Interviewer: A phenylalanine and two tyrosines form an aromatic patch on our target, a betaproteobacterial protein with a C-type lysozyme inhibitor domain.

The target sequence: MKKTVLSLLAFALAACASVPEGMQKETPMNRVHYRCASGEQIEVRYFPLQGVAVLVREGRTLELQQQVSASGFWYSNGPTSLRGKGQQLTLEIGRMVPIQCEASDD

The starting nanobody: QVQLQESGGGLVQAGDSLRLSCAASGRSISKSALGWFRQAPGKEREFVAASGWTTYYADSVKGRFTISRNNAKNTVYLQMNSLKPEDTAVYYCVAVYPVAQLYATKEDDYEYWGQGTQVTVSS

This is the structural model for those sequences.
Amino acid sequence: MKKTVLSLLAFALAACASVPEGMQKETPMNRVHYRCASGEQIEVRYFPLQGVAVLVREGRTLELQQQVSASGFWYSNGPTSLRGKGQQLTLEIGRMVPIQCEASDD
Amino acid sequence: QVQLQESGGGLVQAGDSLRLSCAASGRSISKSALGWFRQAPGKEREFVAASGWTTYYADSVKGRFTISRNNAKNTVYLQMNSLKPEDTAVYYCVAVYPVAQLYATKEDDYEYWGQGTQVTVSS
């Protein structure tokens, strides 16, 4: 009673299962909700590893690049800036009066 | 709103190890950057270590000190190994919310400060 080697050959076709290419990388971020002096609420998504913040306001998103700051943080695309320290955020849009906001937390 | 309380300071000999703890209250630390500054006698306060998006250290302590945190206990730790007399200082726990920048190494980056704990390393 001897098995044939041919039964092992039948498995050769199944041994070539592919491995998934590329690993999915998580992009770490911190989502913060703010209440502004006007009563407006905005959301900012901070991506410090990428040097980016995304402002979510009035149903629109705007990507801002990190700038060098003496203290706290500063993100801007030129016309629009977010400046802050801790829970405080100043939103600057063009020549408009700056909008003062505070992290509403949770 | 946030209160920080350091513990674990004391007098040790050069080459010894010491572990500092900082218990936070008033806010969960899970979305905060926490860290340590120190001030030696007659010197300006200096950055030591922080746990934010990443963990990072002043060059003078790199390889000897390790910062860690336990979010469930709302506590941050500083493990100090191979202590030297020049590590003698008051150590301050610091915190800021939210985390909006990769590195926060300046005093003005931090909103909340503990009262400090004395570490003295004798030769």
């Amino acid at each position: 009673m001897k098995k044939t080697v041919l039964s092992l050959l039948a498995f050769a076709l199944a041994a070539c299962a592919s491995v998934p290419e590329g690993m999915q990388k998580e992009t770490p971020m911190n989502r913060v909700h703010y209440r502004c002096a006007s009563g407006e609420q905005i959301e900012v998504r901070y991506f410090p590893l990428q040097g980016v913040a995304v402002l979510v306001r009035e149903g629109r998103t705007l990507e801002l690049q990190q700038q060098v700051s003496a203290s706290g943080f500063w993100y801007s695309n030129g016309p629009t800036s977010l400046r802050g320290k801790g829970q405080q955020l100043t939103l600057e849009i063009g020549r408009m009066v700056p909008i003062q906001c505070e992290a509403s937390d949770d | 709103q946030v209160q920080l309380q350091e513990s674990g300071g004391g007098l040790v000999q050069a080459g010894d190890s010491l572990r500092l703890s900082c218990a936070a209250s008033g806010r969960s630390i899970s979305k905060s950057a926490l860290g340590w500054f120190r001030q030696a006698p007659g010197k300006e306060r200096e950055f030591v270590a922080a746990s934010g998006w990443t963990t990072y250290y002043a060059d003078s302590v790199k390889g000897r000190f390790t910062i860690s945190r336990n979010n469930a206990k709302n506590t941050v730790y500083l493990q100090m190994n191979s202590l030297k007399p020049e590590d003698t200082a008051v150590y301050y726990c610091v915190a800021v919310y939210p985390v909006a920048q990769l590195y926060a190494t300046k005093e003005d980056d931090y909103e909340y400060w503990g009262q400090g704990t004395q570490v003295t390393v004798s030769s």

How do they meet?

Designer: The binder's CDR3 lies across that patch: Tyr46, Phe73 and Tyr75. Numbering is sequential along each chain, without an antibody scheme. All structures and outcomes here are computed, not measured.

Interviewer: Take R27F+P98L+A100V. Arg27 in CDR1 hydrogen-bonds to target Gln87. In CDR3, Pro98 touches target Val32 and Gly86, and Ala100 meets Tyr46 and Phe73, its backbone bonding to Tyr75.

Designer: This candidate is predicted to be severely damaging. No reliable pose emerges, so the cause is unclear.

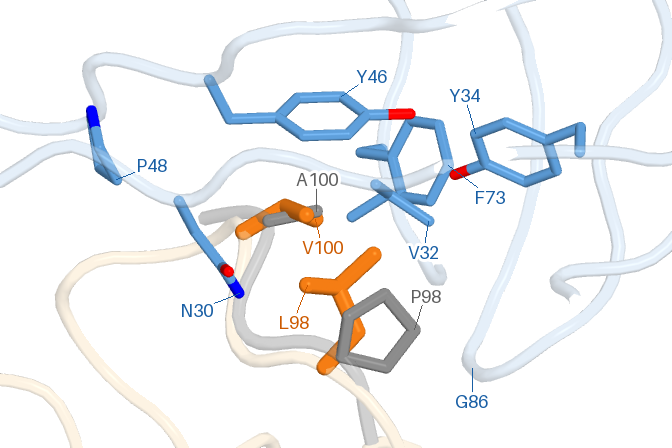
A100V and P98L near target Val32, Tyr46 and Phe73, with old side chains gray, new ones orange and target residues blue. Dashes in these pictures mark polar contacts in a single prediction; some don't hold up in repeat predictions, and the text doesn't count them.

Interviewer: And W53M+Q101I? Trp53 in CDR2 rests on target Pro28, Met29 and Pro48; Gln101 in CDR3 hydrogen-bonds to the backbone of target Gly72.

Designer: The pair is predicted to be beneficial and becomes the best design so far. Met53 contacts Pro28, Pro48 and Leu49, and Ile101 contacts Gly72 and Phe73. Nonpolar side chains plausibly suit these greasy surfaces, though either substitution could be responsible.

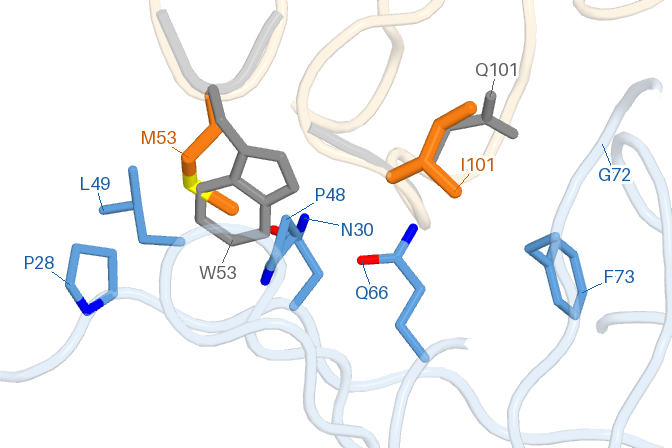
W53M and Q101I with target Pro28, Pro48, Leu49, Gly72 and Phe73.

Interviewer: On that background, Y97F+V99A+A100N? In CDR3, Tyr97 pairs backbones with target Gln87, Val99's backbone bonds to target Asn30, and Ala100 occupies the aromatic patch.

Designer: It underperforms badly in silico. Those backbone bonds survive, but binder Ile101 loses Phe73 and binder Asp109 loses its bond to Gly72. Polar asparagine may fit poorly against the rings.

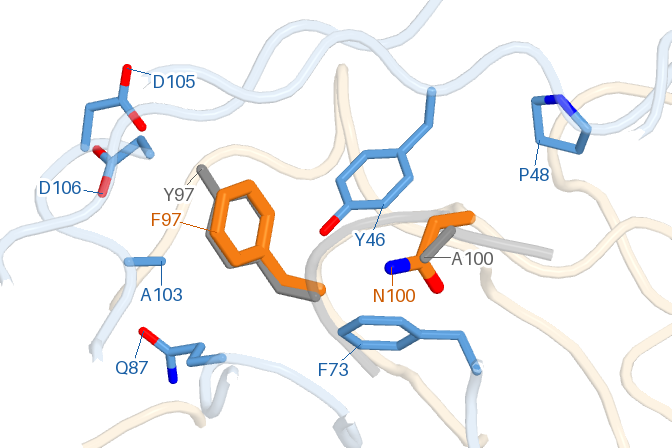
Y97F and A100N with target Tyr46, Phe73 and Gln87.

Interviewer: What about V99T alone, at that backbone bond to Asn30?

Designer: It is predicted to destabilize the complex greatly. Threonine has nearly valine's shape and keeps the bond, so the contacts offer no explanation.

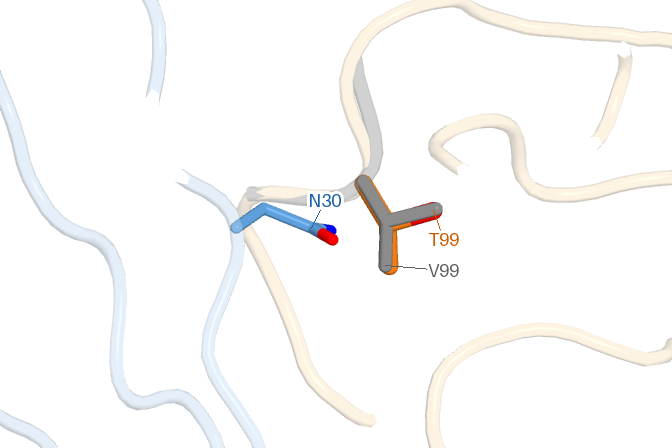
V99T beside target Asn30.

Interviewer: Consider R27K+Y97M+P98A. Arg27 now bonds to target Gln87 and forms a salt bridge with Asp105; Tyr97 pairs with Gln87, and Pro98 touches Val32.

Designer: That is far inferior by the score. Lys27 keeps Gln87 but loses the salt bridge, Met97 loses the backbone pairing, and Ala98 still touches Val32. The missing bonds may loosen this edge of the interface.

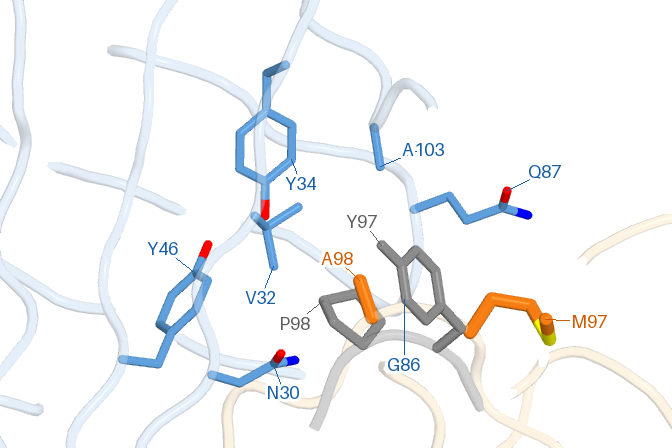
Y97M and P98A near target Val32 and Gln87.

Interviewer: D108E? In CDR3, Asp108 makes a backbone hydrogen bond to target Lys85.

Designer: The prediction is deleterious. Glu108 lies against target Ser71 instead, suggesting that the same charge on a longer side chain is a poor replacement.

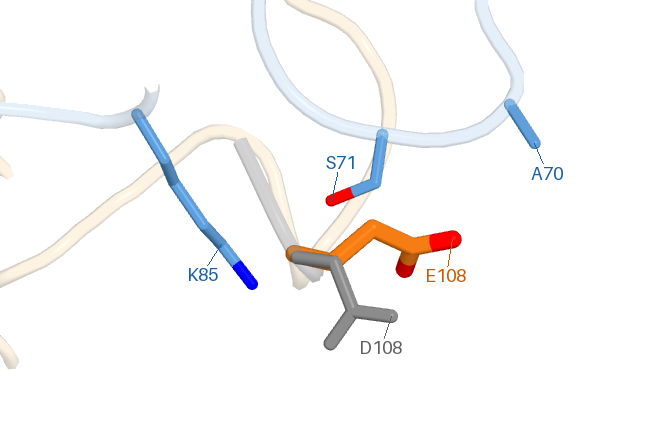
D108E with target Ser71 and Lys85.

Interviewer: How does A100V+D109T fare? Ala100 sits against Tyr46 and Phe73, and Asp109 in CDR3 bonds to the Gly72 backbone.

Designer: It is predicted to be very damaging. Val100 retains alanine's contacts, while Thr109 makes no lasting contact. Crowding by the branched valine, the lost bond, or both could explain it.

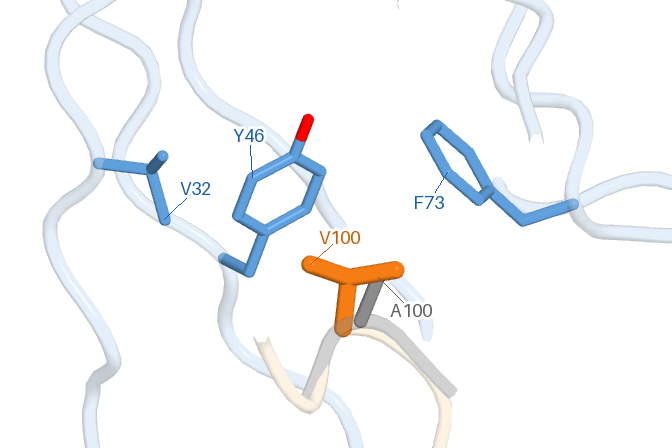
A100V against target Val32, Tyr46 and Phe73.

Interviewer: Y97F by itself? Tyr97 rests on Gln87 as well as pairing with its backbone.

Designer: It underperforms in silico. Phe97 keeps the pairing but leans on target Ala103 instead. The hydroxyl may help orient the ring beside polar Gln87.

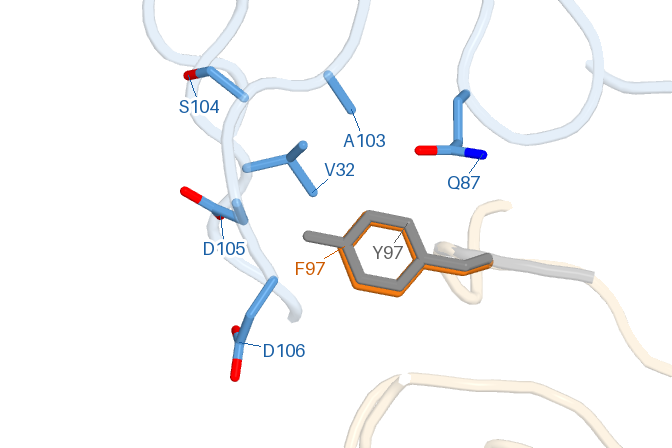
Y97F near target Gln87 and Ala103.

Interviewer: K106A? By now, Lys106 in CDR3 only grazes target Ser69 and Ala70.

Designer: This is predicted to be advantageous, making it the best design so far. Ala106 brushes Ala70 and Ser71; binder Asp109 gains contact with Ser71, while Asp108 loses its Lys85 bond. Trimming a long, little-used side chain may let the loop settle.

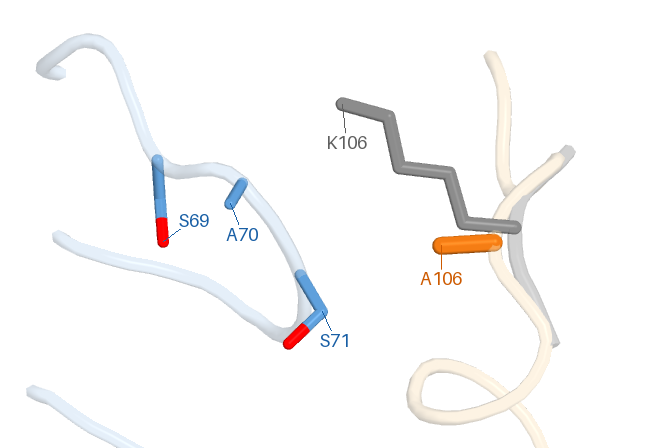
K106A beside target Ser69, Ala70 and Ser71.

Interviewer: Building on that, M53W+A100P+L102N? Met53 touches Pro28, Pro48 and Leu49, Ala100 meets the aromatic patch, and Leu102 in CDR3 covers Pro48 and Leu49.

Designer: By the score, it is much inferior. The pose shifts: Trp53 reaches target Met23, Asn102 scarcely meets Pro48 and Leu49, and binder Arg27 and Tyr97 both release Gln87. Pro100 keeps alanine's contacts. The new contacts apparently cannot repay those losses.

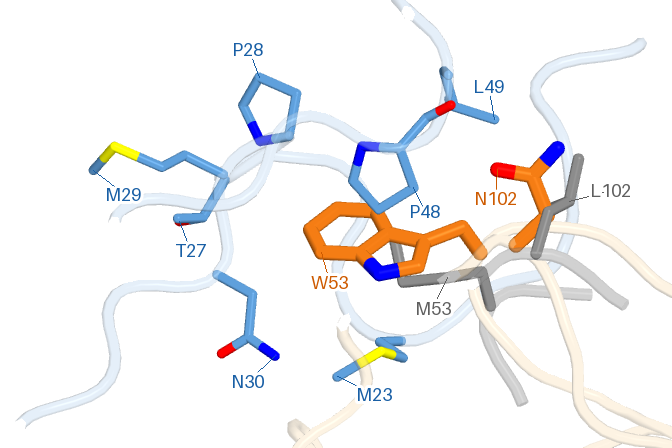
M53W and L102N with target Met23, Pro28, Pro48 and Leu49.

Interviewer: L102P+E111D? Leu102 covers Pro48 and Leu49, while Glu111 in CDR3 skims target Gly86 and Gln87.

Designer: The pair is predicted to be strongly deleterious. Pro102 reaches only Pro48, Asp111 remains marginal, and binder Ile101 loses Gly72. These small differences don't identify a cause.

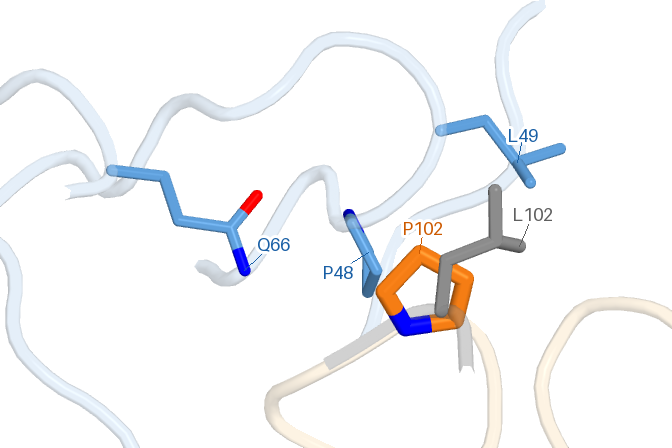
L102P near target Pro48 and Leu49.

Interviewer: What of A100H+E111D, changing the alanine against Tyr46 and Phe73 and the glutamate skimming Gln87?

Designer: It underperforms heavily in silico, with no trustworthy pose. Histidine may be too bulky there, although its effect isn't isolated.

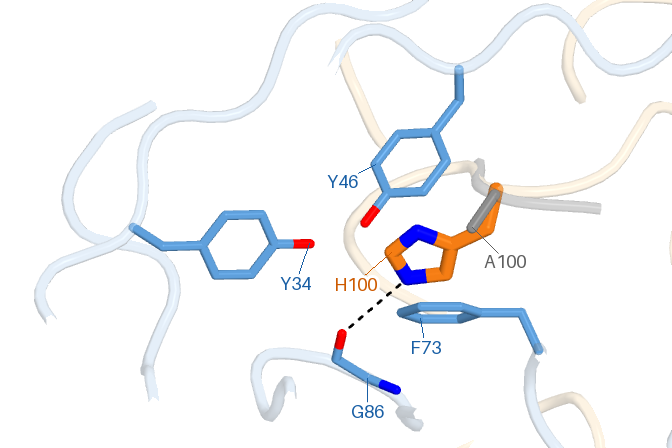
A100H among target Tyr34, Tyr46 and Phe73.

Interviewer: And I101M+L102N+E111D? Ile101 touches Gly72 and Phe73, Leu102 covers Pro48 and Leu49, and Glu111 skims Gly86 and Gln87.

Designer: These are predicted to destabilize the complex substantially. Met101 keeps both contacts, Asn102 keeps only Pro48, Asp111 stays peripheral, and binder Asp109 loses Ser71. An amide may suit that nonpolar spot poorly, but E111D also recurs, always in losing candidates.

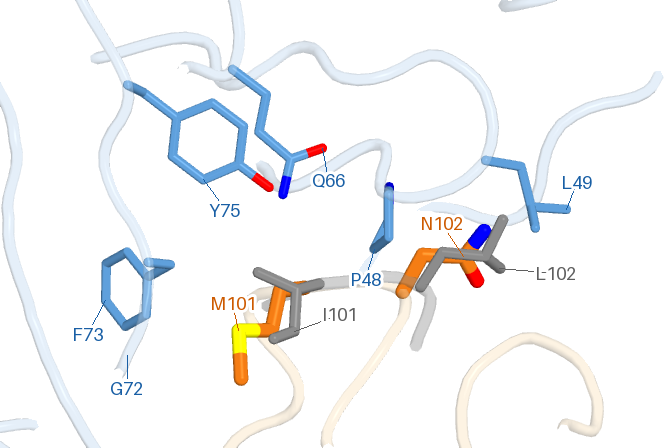
I101M and L102N with target Pro48, Leu49, Gly72 and Phe73.

Interviewer: Take V99E+L102P+A104L. Val99's backbone bonds to Asn30, Leu102 covers Pro48 and Leu49, and Ala104 in CDR3 has no consistent target contact.

Designer: The combination is predicted to stabilize the complex and becomes the best design so far. Glu99 keeps the bond, Pro102 touches Pro48, and Leu104 still has no stable partner. Binder Lys31 gains target Asn30 and Arg31, and Pro98 gains Tyr46, though contacts with Ser71 and Gly72 disappear. The loop may be reseating; no single substitution can claim credit.

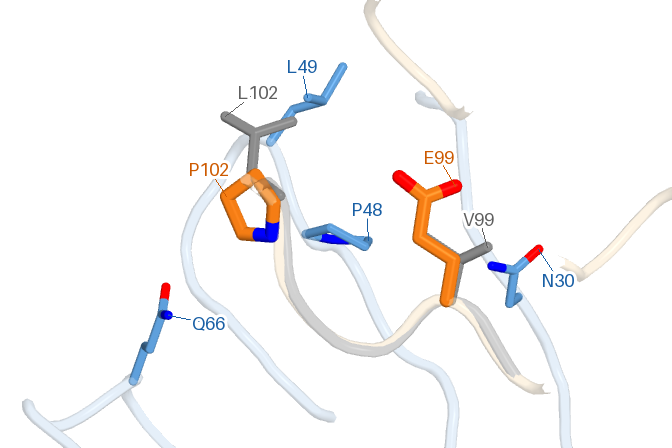
V99E and L102P with target Asn30, Pro48 and Leu49.

Interviewer: From there, Y97F+P98Y+P102L? Tyr97 pairs with Gln87, Pro98 touches Val32 and Tyr46, and Pro102 touches Pro48.

Designer: It is predicted to be highly damaging. Tyr98 reaches target Ala103 and Asp105, and Leu102 regains Leu49, but Phe97 loses the backbone pairing. A large ring at 98 may displace its neighbor.

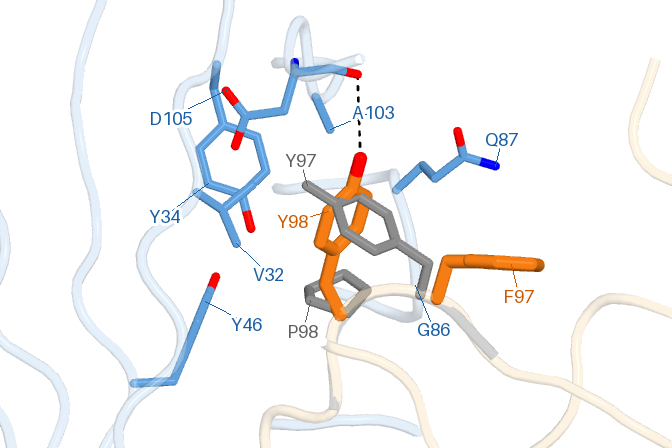
P98Y and Y97F near target Val32, Gln87, Ala103 and Asp105.

Interviewer: R27S+Y97V? Both Arg27 and Tyr97 hydrogen-bond to Gln87.

Designer: That is inferior by the score. Ser27 bonds to target Asp106 instead; Val97 keeps the backbone pairing but no longer rests on Gln87. Both are probably too short to enclose it.

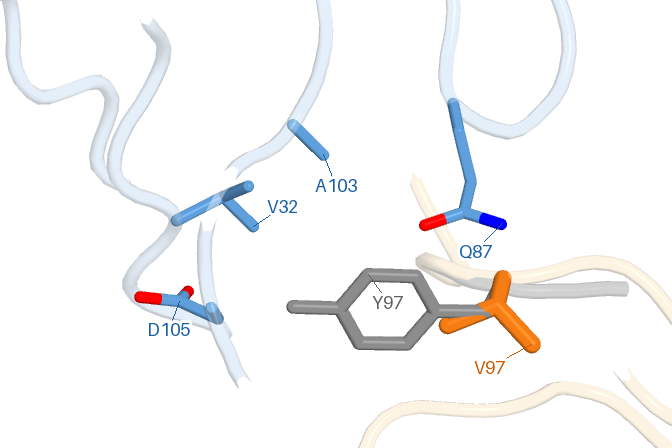
Y97V near target Val32 and Gln87.

Interviewer: Which design comes out best overall?

Designer: The one carrying W53M+V99E+Q101I+L102P+A104L+K106A, predicted to be far superior to the start, with a confidently modelled interface.

Its sequence: QVQLQESGGGLVQAGDSLRLSCAASGRSISKSALGWFRQAPGKEREFVAASGMTTYYADSVKGRFTISRNNAKNTVYLQMNSLKPEDTAVYYCVAVYPEAIPYLTAEDDYEYWGQGTQVTVSS

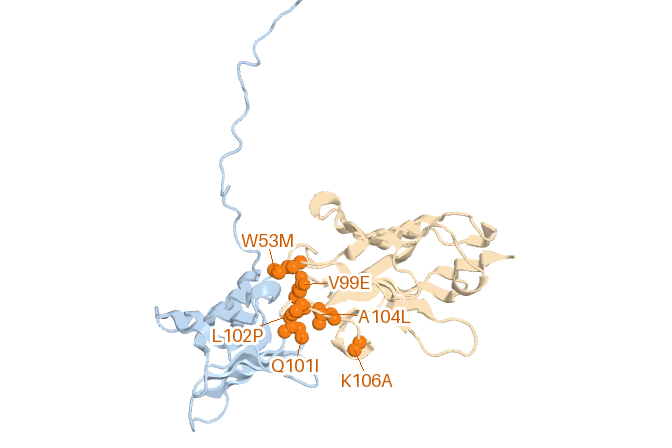
The whole final complex, target pale blue and binder pale orange, with side chains differing from the start as orange spheres.

Interviewer: So what does this target want?

Designer: The predictions favor a small Ala100 against target Tyr46 and Phe73, with nonpolar neighbors: Pro98 on Val32, Ile101 on Phe73 and Tyr75, and Pro102 and Met53 around Pro48. Binder Arg27 and Tyr97 hold target Gln87, and the backbone at 99 bonds to Asn30, with glutamate accepted in combination. In the final model, binder Lys31 and Asp108 add salt bridges to target Asp105 and Lys85. Position 106 favors alanine over lysine.

The predictions disfavor V99T, Y97F and D108E individually. Replacing Arg27, Pro98 or Ala100, or introducing Asn102 or Asp111, also looks risky, though that evidence comes only from combinations.